# Reading the interface between a minibinder and a FeoA-like protein

The starting design is an 85-residue minibinder that lays one strand alongside a strand of its target, a ferrous iron transporter FeoA-like domain-containing protein from Archaeoglobales. All structures and outcomes here are computed predictions, untested by experiment.

Target sequence: MTVVPLSALREGQEGRVVAINGGRGCTARLMSMGIVPGKKIRIAGRRGGAVLVSVNGTKFVIGRGLAMKVAVDVGEQG

Starting design: MKKFPIELLGLLDDKKSGITYFDFYVFIDSESEIDDVIEQASEIILKNKGSSYDGNVIIRYDVKLRPVKGSYDVIINAKFKEKNQ

The predicted pose of the binder on its target:
């Protein structure tokens, strides 16, 4: 109900990674960067579907192709 | 958006890992400007690589700030990787 792709979050929203809905290569790549289920992720900016995020104090720019594969639970914040 | 005078200090393309390393320098007035700086640095990287925000891009940023009389010297280390679609 409150799970959306990372590419759909607005600036200032945060949530927890639930799943990565990509192939083994995409999943391994994102997880190796600390983008794993259970991890808190905050949107600091966006351009189209691409996002600027903070994860454990590290900043990432993630393109739309990868961002749409990341499922994020946003709770009841919006 | 304020346009930042971002200087590209260096670029290293590591074929073994598939990562391209970018080093940037910029002088800024406030820590709050960092996210805008990162967005502009990302545009520089994407233009250099011929890539777009629509692709399978991920760029990791490590940012080091040094205070200088109420402003900041900023070193930005970026790691770019992209899969072809």
């Amino acid at each position: 109900m409150t799970v959306v792709p990372l590419s759909a979050l607005r600036e200032g929203q945060e949530g927890r990674v639930v799943a990565i809905n990509g192939g083994r290569g995409c999943t391994a790549r994102l997880m190796s960067m600390g983008i794993v289920p259970g991890k808190k992720i905050r949107i600091a900016g966006r351009r189209g579907g691409a996002v600027l995020v903070s994860v454990n104090g590290t900043k990432f720019v993630i393109g739309r192709g990868l961002a749409m594969k990341v499922a994020v639970d946003v709770g009841e914040q919006g | 958006m304020k346009k930042f005078p971002i200087e590209l200090l260096g670029l290293l393309d590591d074929k073994k890992s598939g990562i391209t390393y970018f080093d940037f320098y910029v002088f800024i007035d406030s820590e709050s400007e960092i996210d805008d700086v990162i967005e502009q640095a990302s545009e520089i990287i994407l233009k250099n690589k011929g890539s777009s925000y629509d692709g399978n891009v991920i760029i990791r940023y490590d940012v080091k700030l040094r205070p200088v009389k109420g402003s900041y010297d900023v070193i930005i280390n970026a790691k770019f990787k992209e899969k072809n679609q």

In the binder's third strand, V57, I59 and Y61 form backbone hydrogen bonds with target G63, V61 and K59, respectively. The preceding loop, Y53 to N56, meets the target helix at R64 to L66, while the binder's first helix rests against target L52 and K59. Each variant is compared with the working design, the best one up to that point.

## R60F

Binder R60, in the third strand, lies against target T58 and F60. Would a phenylalanine here be predicted to make binding weaker or stronger?

Weaker, most likely. The variant cannot be placed reliably on the target, so its contacts are unknown. A rigid, uncharged ring may be a poor substitute for a flexible, charged chain.

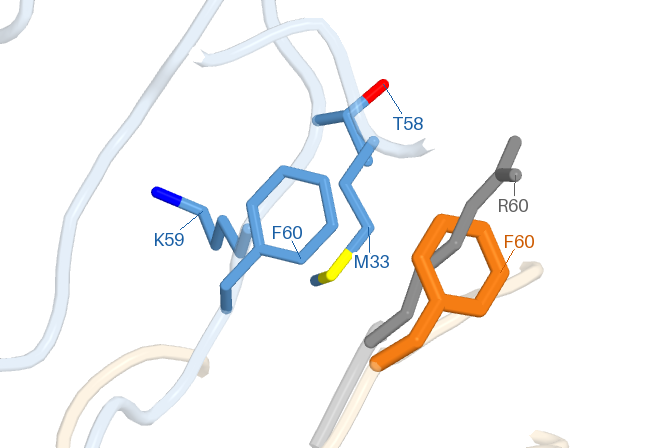
R60F beside target M33, T58, K59 and F60, with the old side chain gray, the new one orange and target residues blue. Here and below, any dashes link polar atoms that lie close in one sampled model; only those that persist from model to model count as bonds in the text.

## D35K

Binder D35, in the first helix, touches target L52 and forms a salt bridge with target K59. Would lysine help or hurt the interaction?

It is predicted to hurt badly, and no dependable pose emerges. The likely cause is the charge reversal, which replaces attraction to target K59 with repulsion.

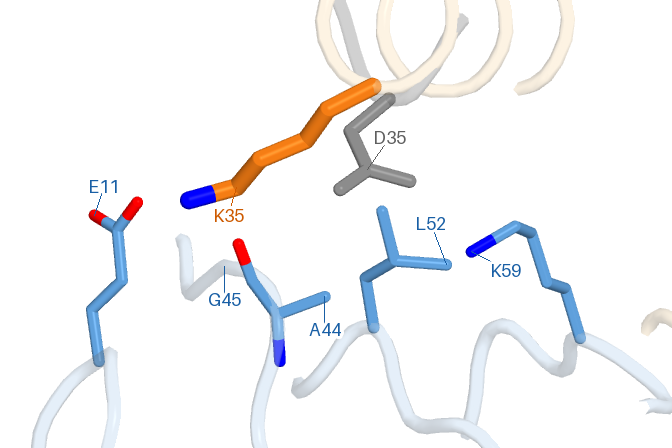
D35K laid onto the earlier design's pose, near target E11, L52 and K59.

## I58Y

From the third strand, binder I58 nestles among target M33, F60, I62 and L66. Does tyrosine enhance binding?

No, it reduces predicted binding and leaves the binder's placement uncertain. This hydrophobic patch probably has trouble accommodating a larger ring with a polar tip.

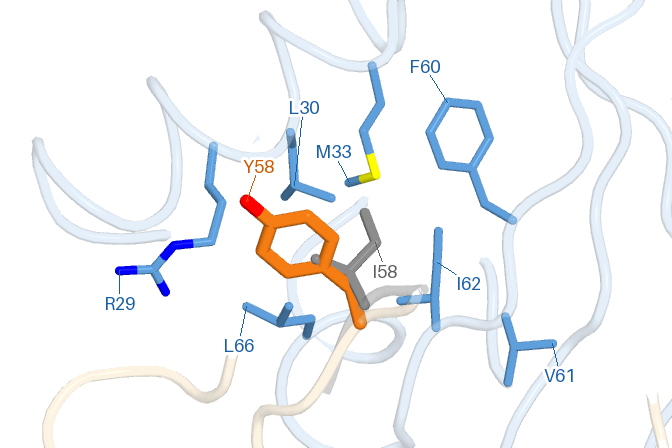
I58Y among target M33, F60, I62 and L66.

## V57S

Binder V57 pairs its backbone with that of target G63. What does serine at this strand position do to affinity?

It lowers the expected affinity, with no trustworthy pose to inspect. Serine has the same backbone groups, but valine's branched side chain favors an extended strand, so the edit may loosen the shape needed for pairing.

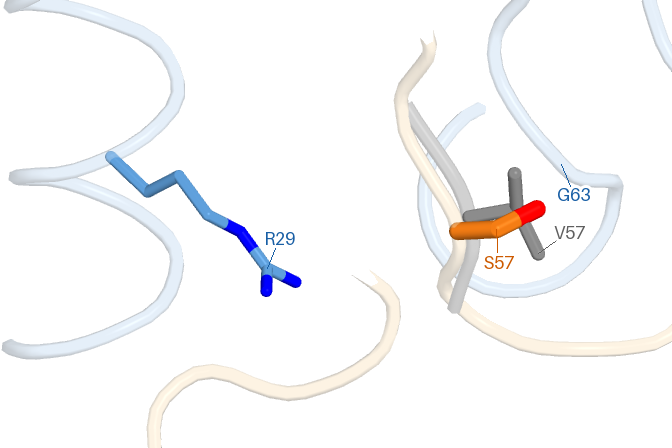
V57S near target R29 and G63.

## V57E

Glutamate now replaces the same binder valine, opposite target G63 and near target R29. Does binding get worse or better?

Much worse, the prediction says, and again the binder has no clear placement. The nearby arginine appears not to compensate. As with serine, losing a nonpolar, strand-favoring residue may be the problem, and partly burying a charge could add to it.

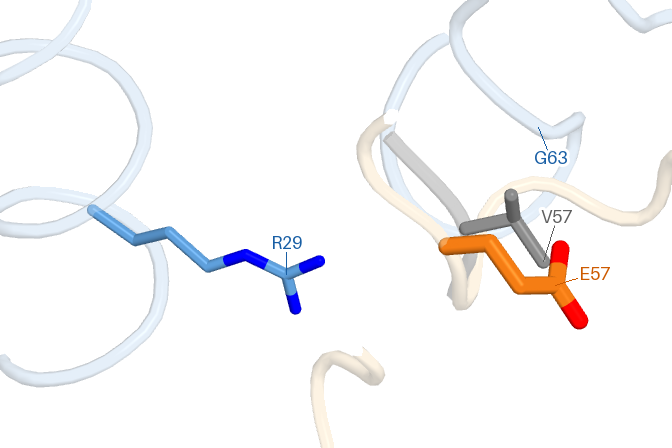
V57E laid onto the earlier design's pose, with target R29 and G63.

## R60V

Valine shortens binder R60, the strand residue lying across target T58 and F60. How would you characterise the effect on binding?

Predicted binding is severely impaired, and the complex is too uncertain to read. Valine suits strands, so this position apparently needs something else, perhaps reach or charge.

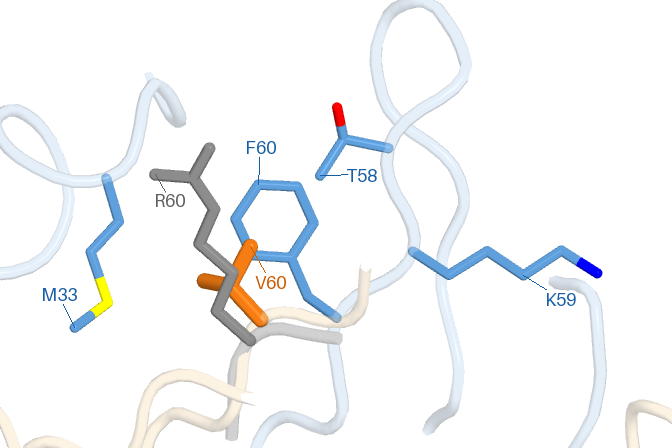
R60V beside target M33, T58, K59 and F60.

## Y61F

Binder Y61 pairs with the backbone of target K59 and leans on target K59 and V61. Phenylalanine removes only its hydroxyl. Would this variant bind more weakly or more strongly?

Far more strongly, by prediction, and Y61F joins the working design. The residue keeps its contacts and adds target F60. Elsewhere, binder S42 meets target V61 and binder K83 meets target R29, while binder I34 leaves target K59. A plain ring probably settles better on this largely nonpolar surface because it has no hydroxyl to strip of water.

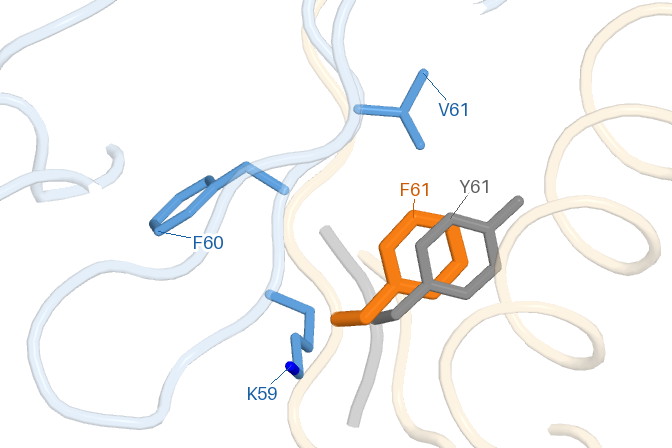
Y61F against target K59, F60 and V61.

## R60A

In the new working design, binder R60 still touches target T58 and F60, and also donates a hydrogen bond to the backbone of target M33. Would trimming it to alanine help or hurt?

It hurts modelled binding greatly. Alanine retains only the contact with target F60, although binder E39 now touches target R47. A methyl group seems too short to span this part of the interface.

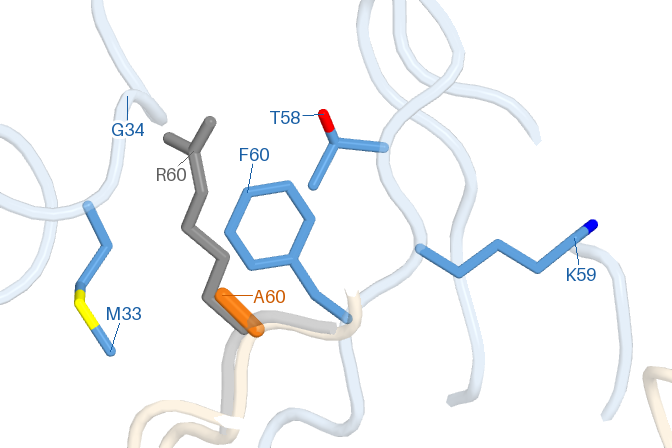
R60A with target M33, G34, T58 and F60.

## E43D

Binder E43, in the first helix, forms a salt bridge with target R47 in the working design. Does the shorter aspartate enhance binding?

Yes, it enhances predicted binding, and E43D is carried forward. The salt bridge remains, and binder S42 loses its contact with target V61. A less flexible side chain might be cheaper to hold in place, but the contacts alone do not explain the gain.

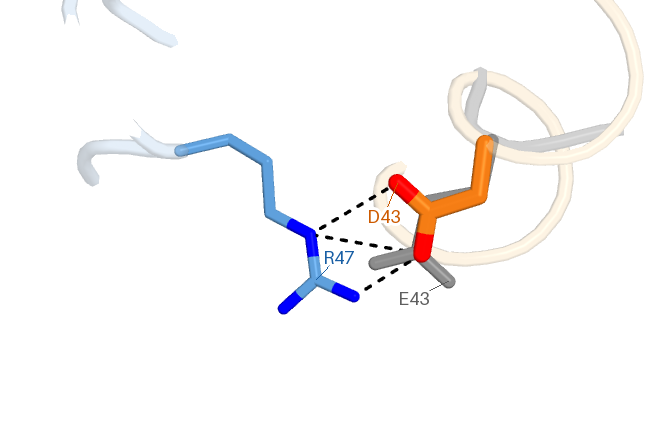
E43D beside target R47.

## F61V

The ring of binder F61 covers target K59, F60 and V61, and its backbone pairs with target K59. What does valine here do to affinity?

It sharply lowers the computed affinity. The backbone bond survives, but the side chain now reaches only target K59. New contacts from binder S42 to target V61 and binder R60 to target M33 do not make up the difference. Taken with the tyrosine result, this suggests that the site prefers a side chain both broad and nonpolar.

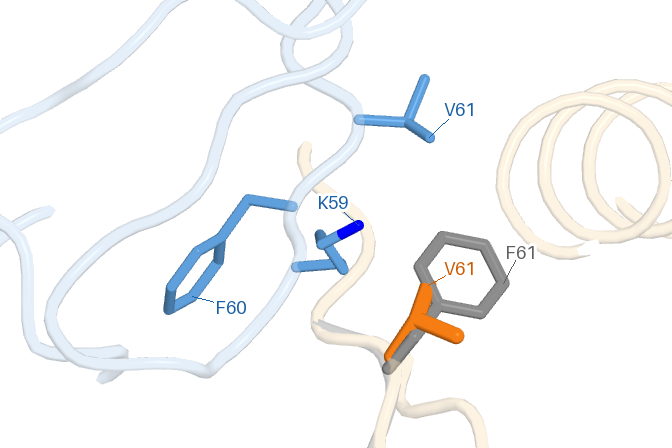
Binder edit F61V against target K59, F60 and V61.

## E39W

Binder E39, in the first helix, rests against target R47 and forms a salt bridge with it. Can you tell whether binding gets worse or better with tryptophan?

Better, according to the prediction, and E39W enters the working design. The indole spreads over target R46, R47, A50, V51, L52 and V61, while binder Y53 lets go of target R47 and binder I59 loses its packing against target V61. Covering this mostly nonpolar patch probably outweighs the lost salt bridge, especially as binder D43 still pairs with target R47.

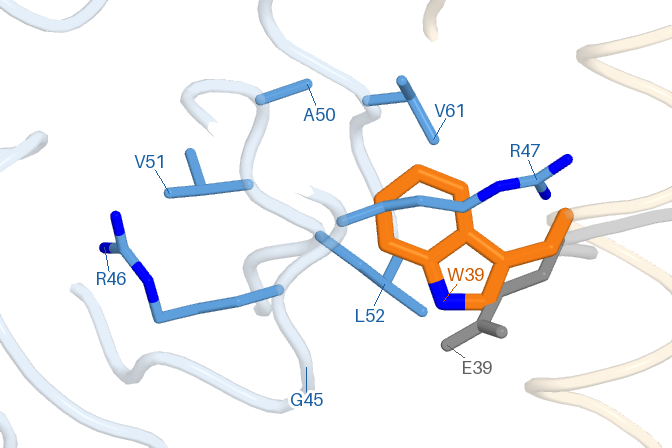
E39W with target R46, R47, A50, V51, L52 and V61.

## I38Y

Next along the helix, binder I38 sits against target L52 and K59. How would you describe binding with tyrosine in its place?

Essentially unchanged in the model, so I38 stays. Tyrosine touches the same residues. Binder S42 regains target V61 and binder N56 gains a hydrogen bond to target K69, but binder F61 loses its packing against target K59. There seems to be room for a ring, with no net reward.

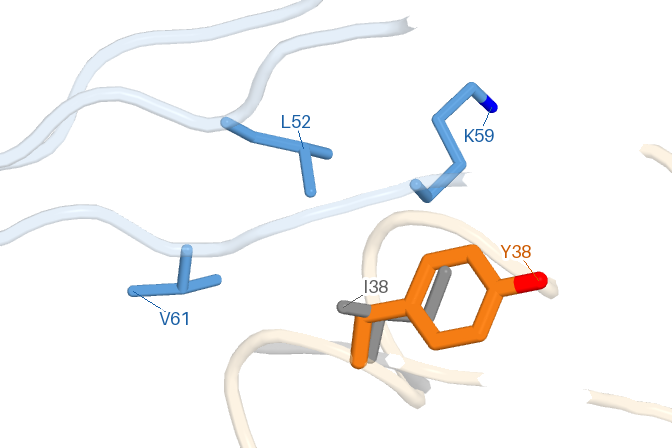
I38Y near target L52, K59 and V61.

## K81V

Binder K81, in the fourth strand, lies against target R29. Would the valine variant bind more weakly or more strongly?

Probably neither: predicted binding is roughly equal, and K81 is retained. Valine touches target R29 and M33, and binder I58 picks up target L30. These extra contacts may simply be too marginal to matter.

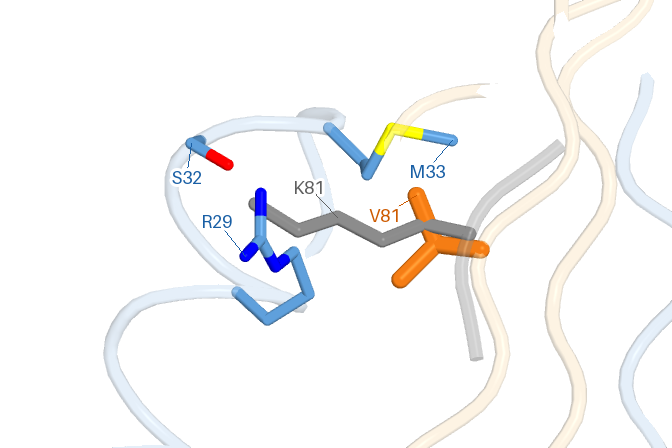
K81V beside target R29, S32 and M33.

## R60K

Binder R60 now lies along target M33, T58 and F60 and hydrogen-bonds to the backbone of that methionine. Would lysine help or hurt?

Neither, really, in the prediction, so arginine remains. Lysine touches the same residues without the hydrogen bond, and binder K83 loses target R29. That bond therefore looks dispensable. What lysine and arginine share, unlike phenylalanine, valine and alanine, is a long, flexible chain with a positive tip, though these variants do not separate shape from charge.

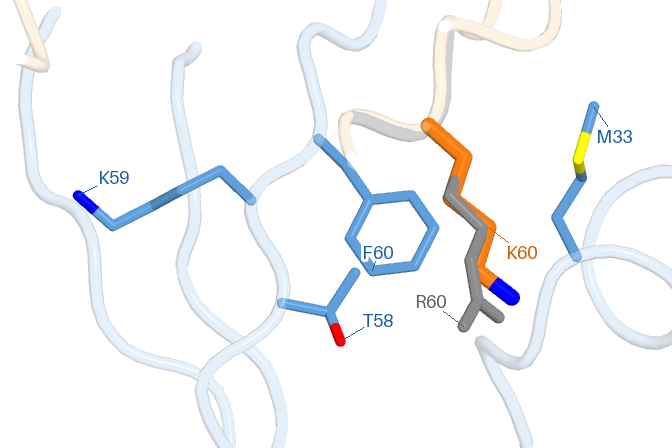
R60K beside target M33, T58, K59 and F60.

## N56L

Binder N56, in the loop, touches target G65 and L66 and hydrogen-bonds to the latter's backbone. Does the similarly sized leucine enhance binding?

No, it reduces the expected binding. Leucine contacts target V61 and G63 instead. Binder Y53 and D54 lose their backbone bonds to target R64 and G65, and Y53 also leaves target V61, although binder W39 gains target G45. The asparagine's amide probably anchors the loop at the start of the target helix, which leucine cannot do.

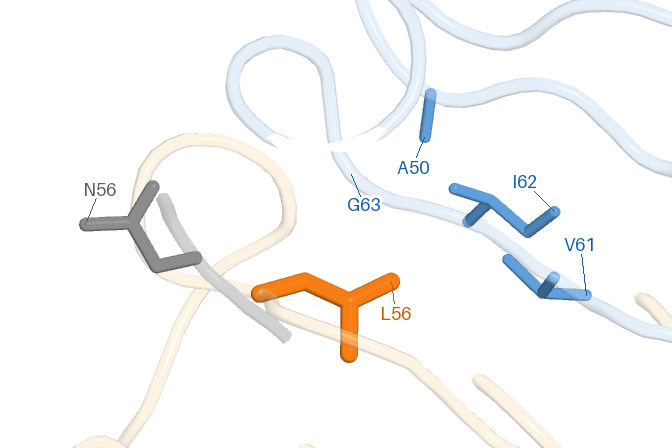
N56L with the old binder laid onto the new pose, near target A50, V61, I62 and G63.

## W39I

Binder W39 stretches from the first helix across target R46, R47, A50, V51, L52 and V61. What does the smaller isoleucine do to affinity?

Nothing meaningful: predicted affinity holds steady, and W39 is kept. Isoleucine reaches only target R47 and L52, while binder Y53 regains target R47. The advantage over glutamate may thus come more from nonpolar character than from tryptophan's size.

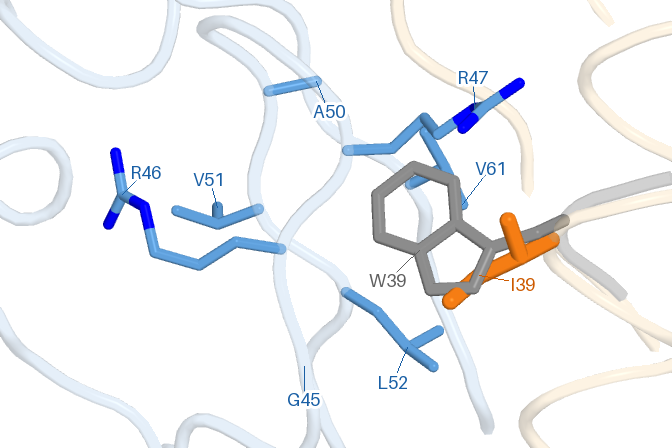
W39I with target R46, R47, A50, V51, L52 and V61.

## The final design: E39W/E43D/Y61F

The best design overall carries E39W/E43D/Y61F. It is predicted to bind far better than the start, and its interface is modelled with confidence.

Final design: MKKFPIELLGLLDDKKSGITYFDFYVFIDSESEIDDVIWQASDIILKNKGSSYDGNVIIRFDVKLRPVKGSYDVIINAKFKEKNQ

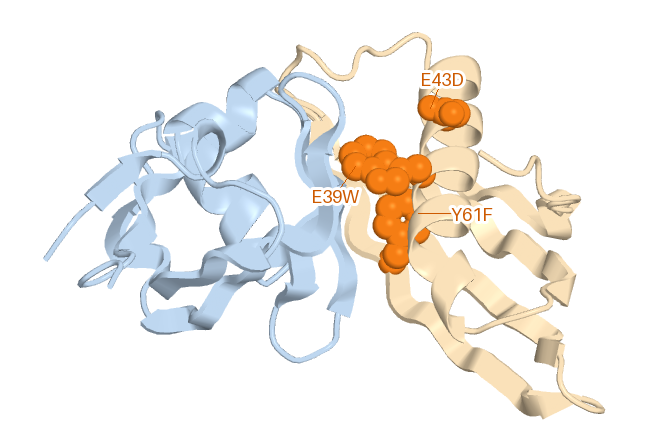
The whole final complex, with the target pale blue, the binder pale orange and the side chains of E39W/E43D/Y61F as orange spheres.

## What this target wants from a binder

The predictions favor a binder strand paired with target K59 to G63, with a particular kind of side chain at each tested position. Binder position 57 prefers valine to serine or glutamate, and 58 prefers isoleucine to tyrosine among target M33, F60, I62 and L66. Position 60 calls for a long, positive residue, either arginine or lysine. Position 61 does best with phenylalanine, faring much worse with an added hydroxyl or with valine in place of the ring.

On the binder's helix, they favor aspartate at 35 facing target K59, aspartate at 43 facing target R47, and a hydrophobic residue at 39, where tryptophan and isoleucine serve about equally. In the loop, they favor asparagine at 56, bonded to the backbone of target L66. Binder positions 38 and 81 each tolerate the substitution tried.

The changes to avoid, on these predictions, are a positive charge opposite target K59, polar groups at binder positions 57, 58 and 61, a short or rigid uncharged residue at 60, and a nonpolar replacement for the loop's hydrogen-bonding anchor.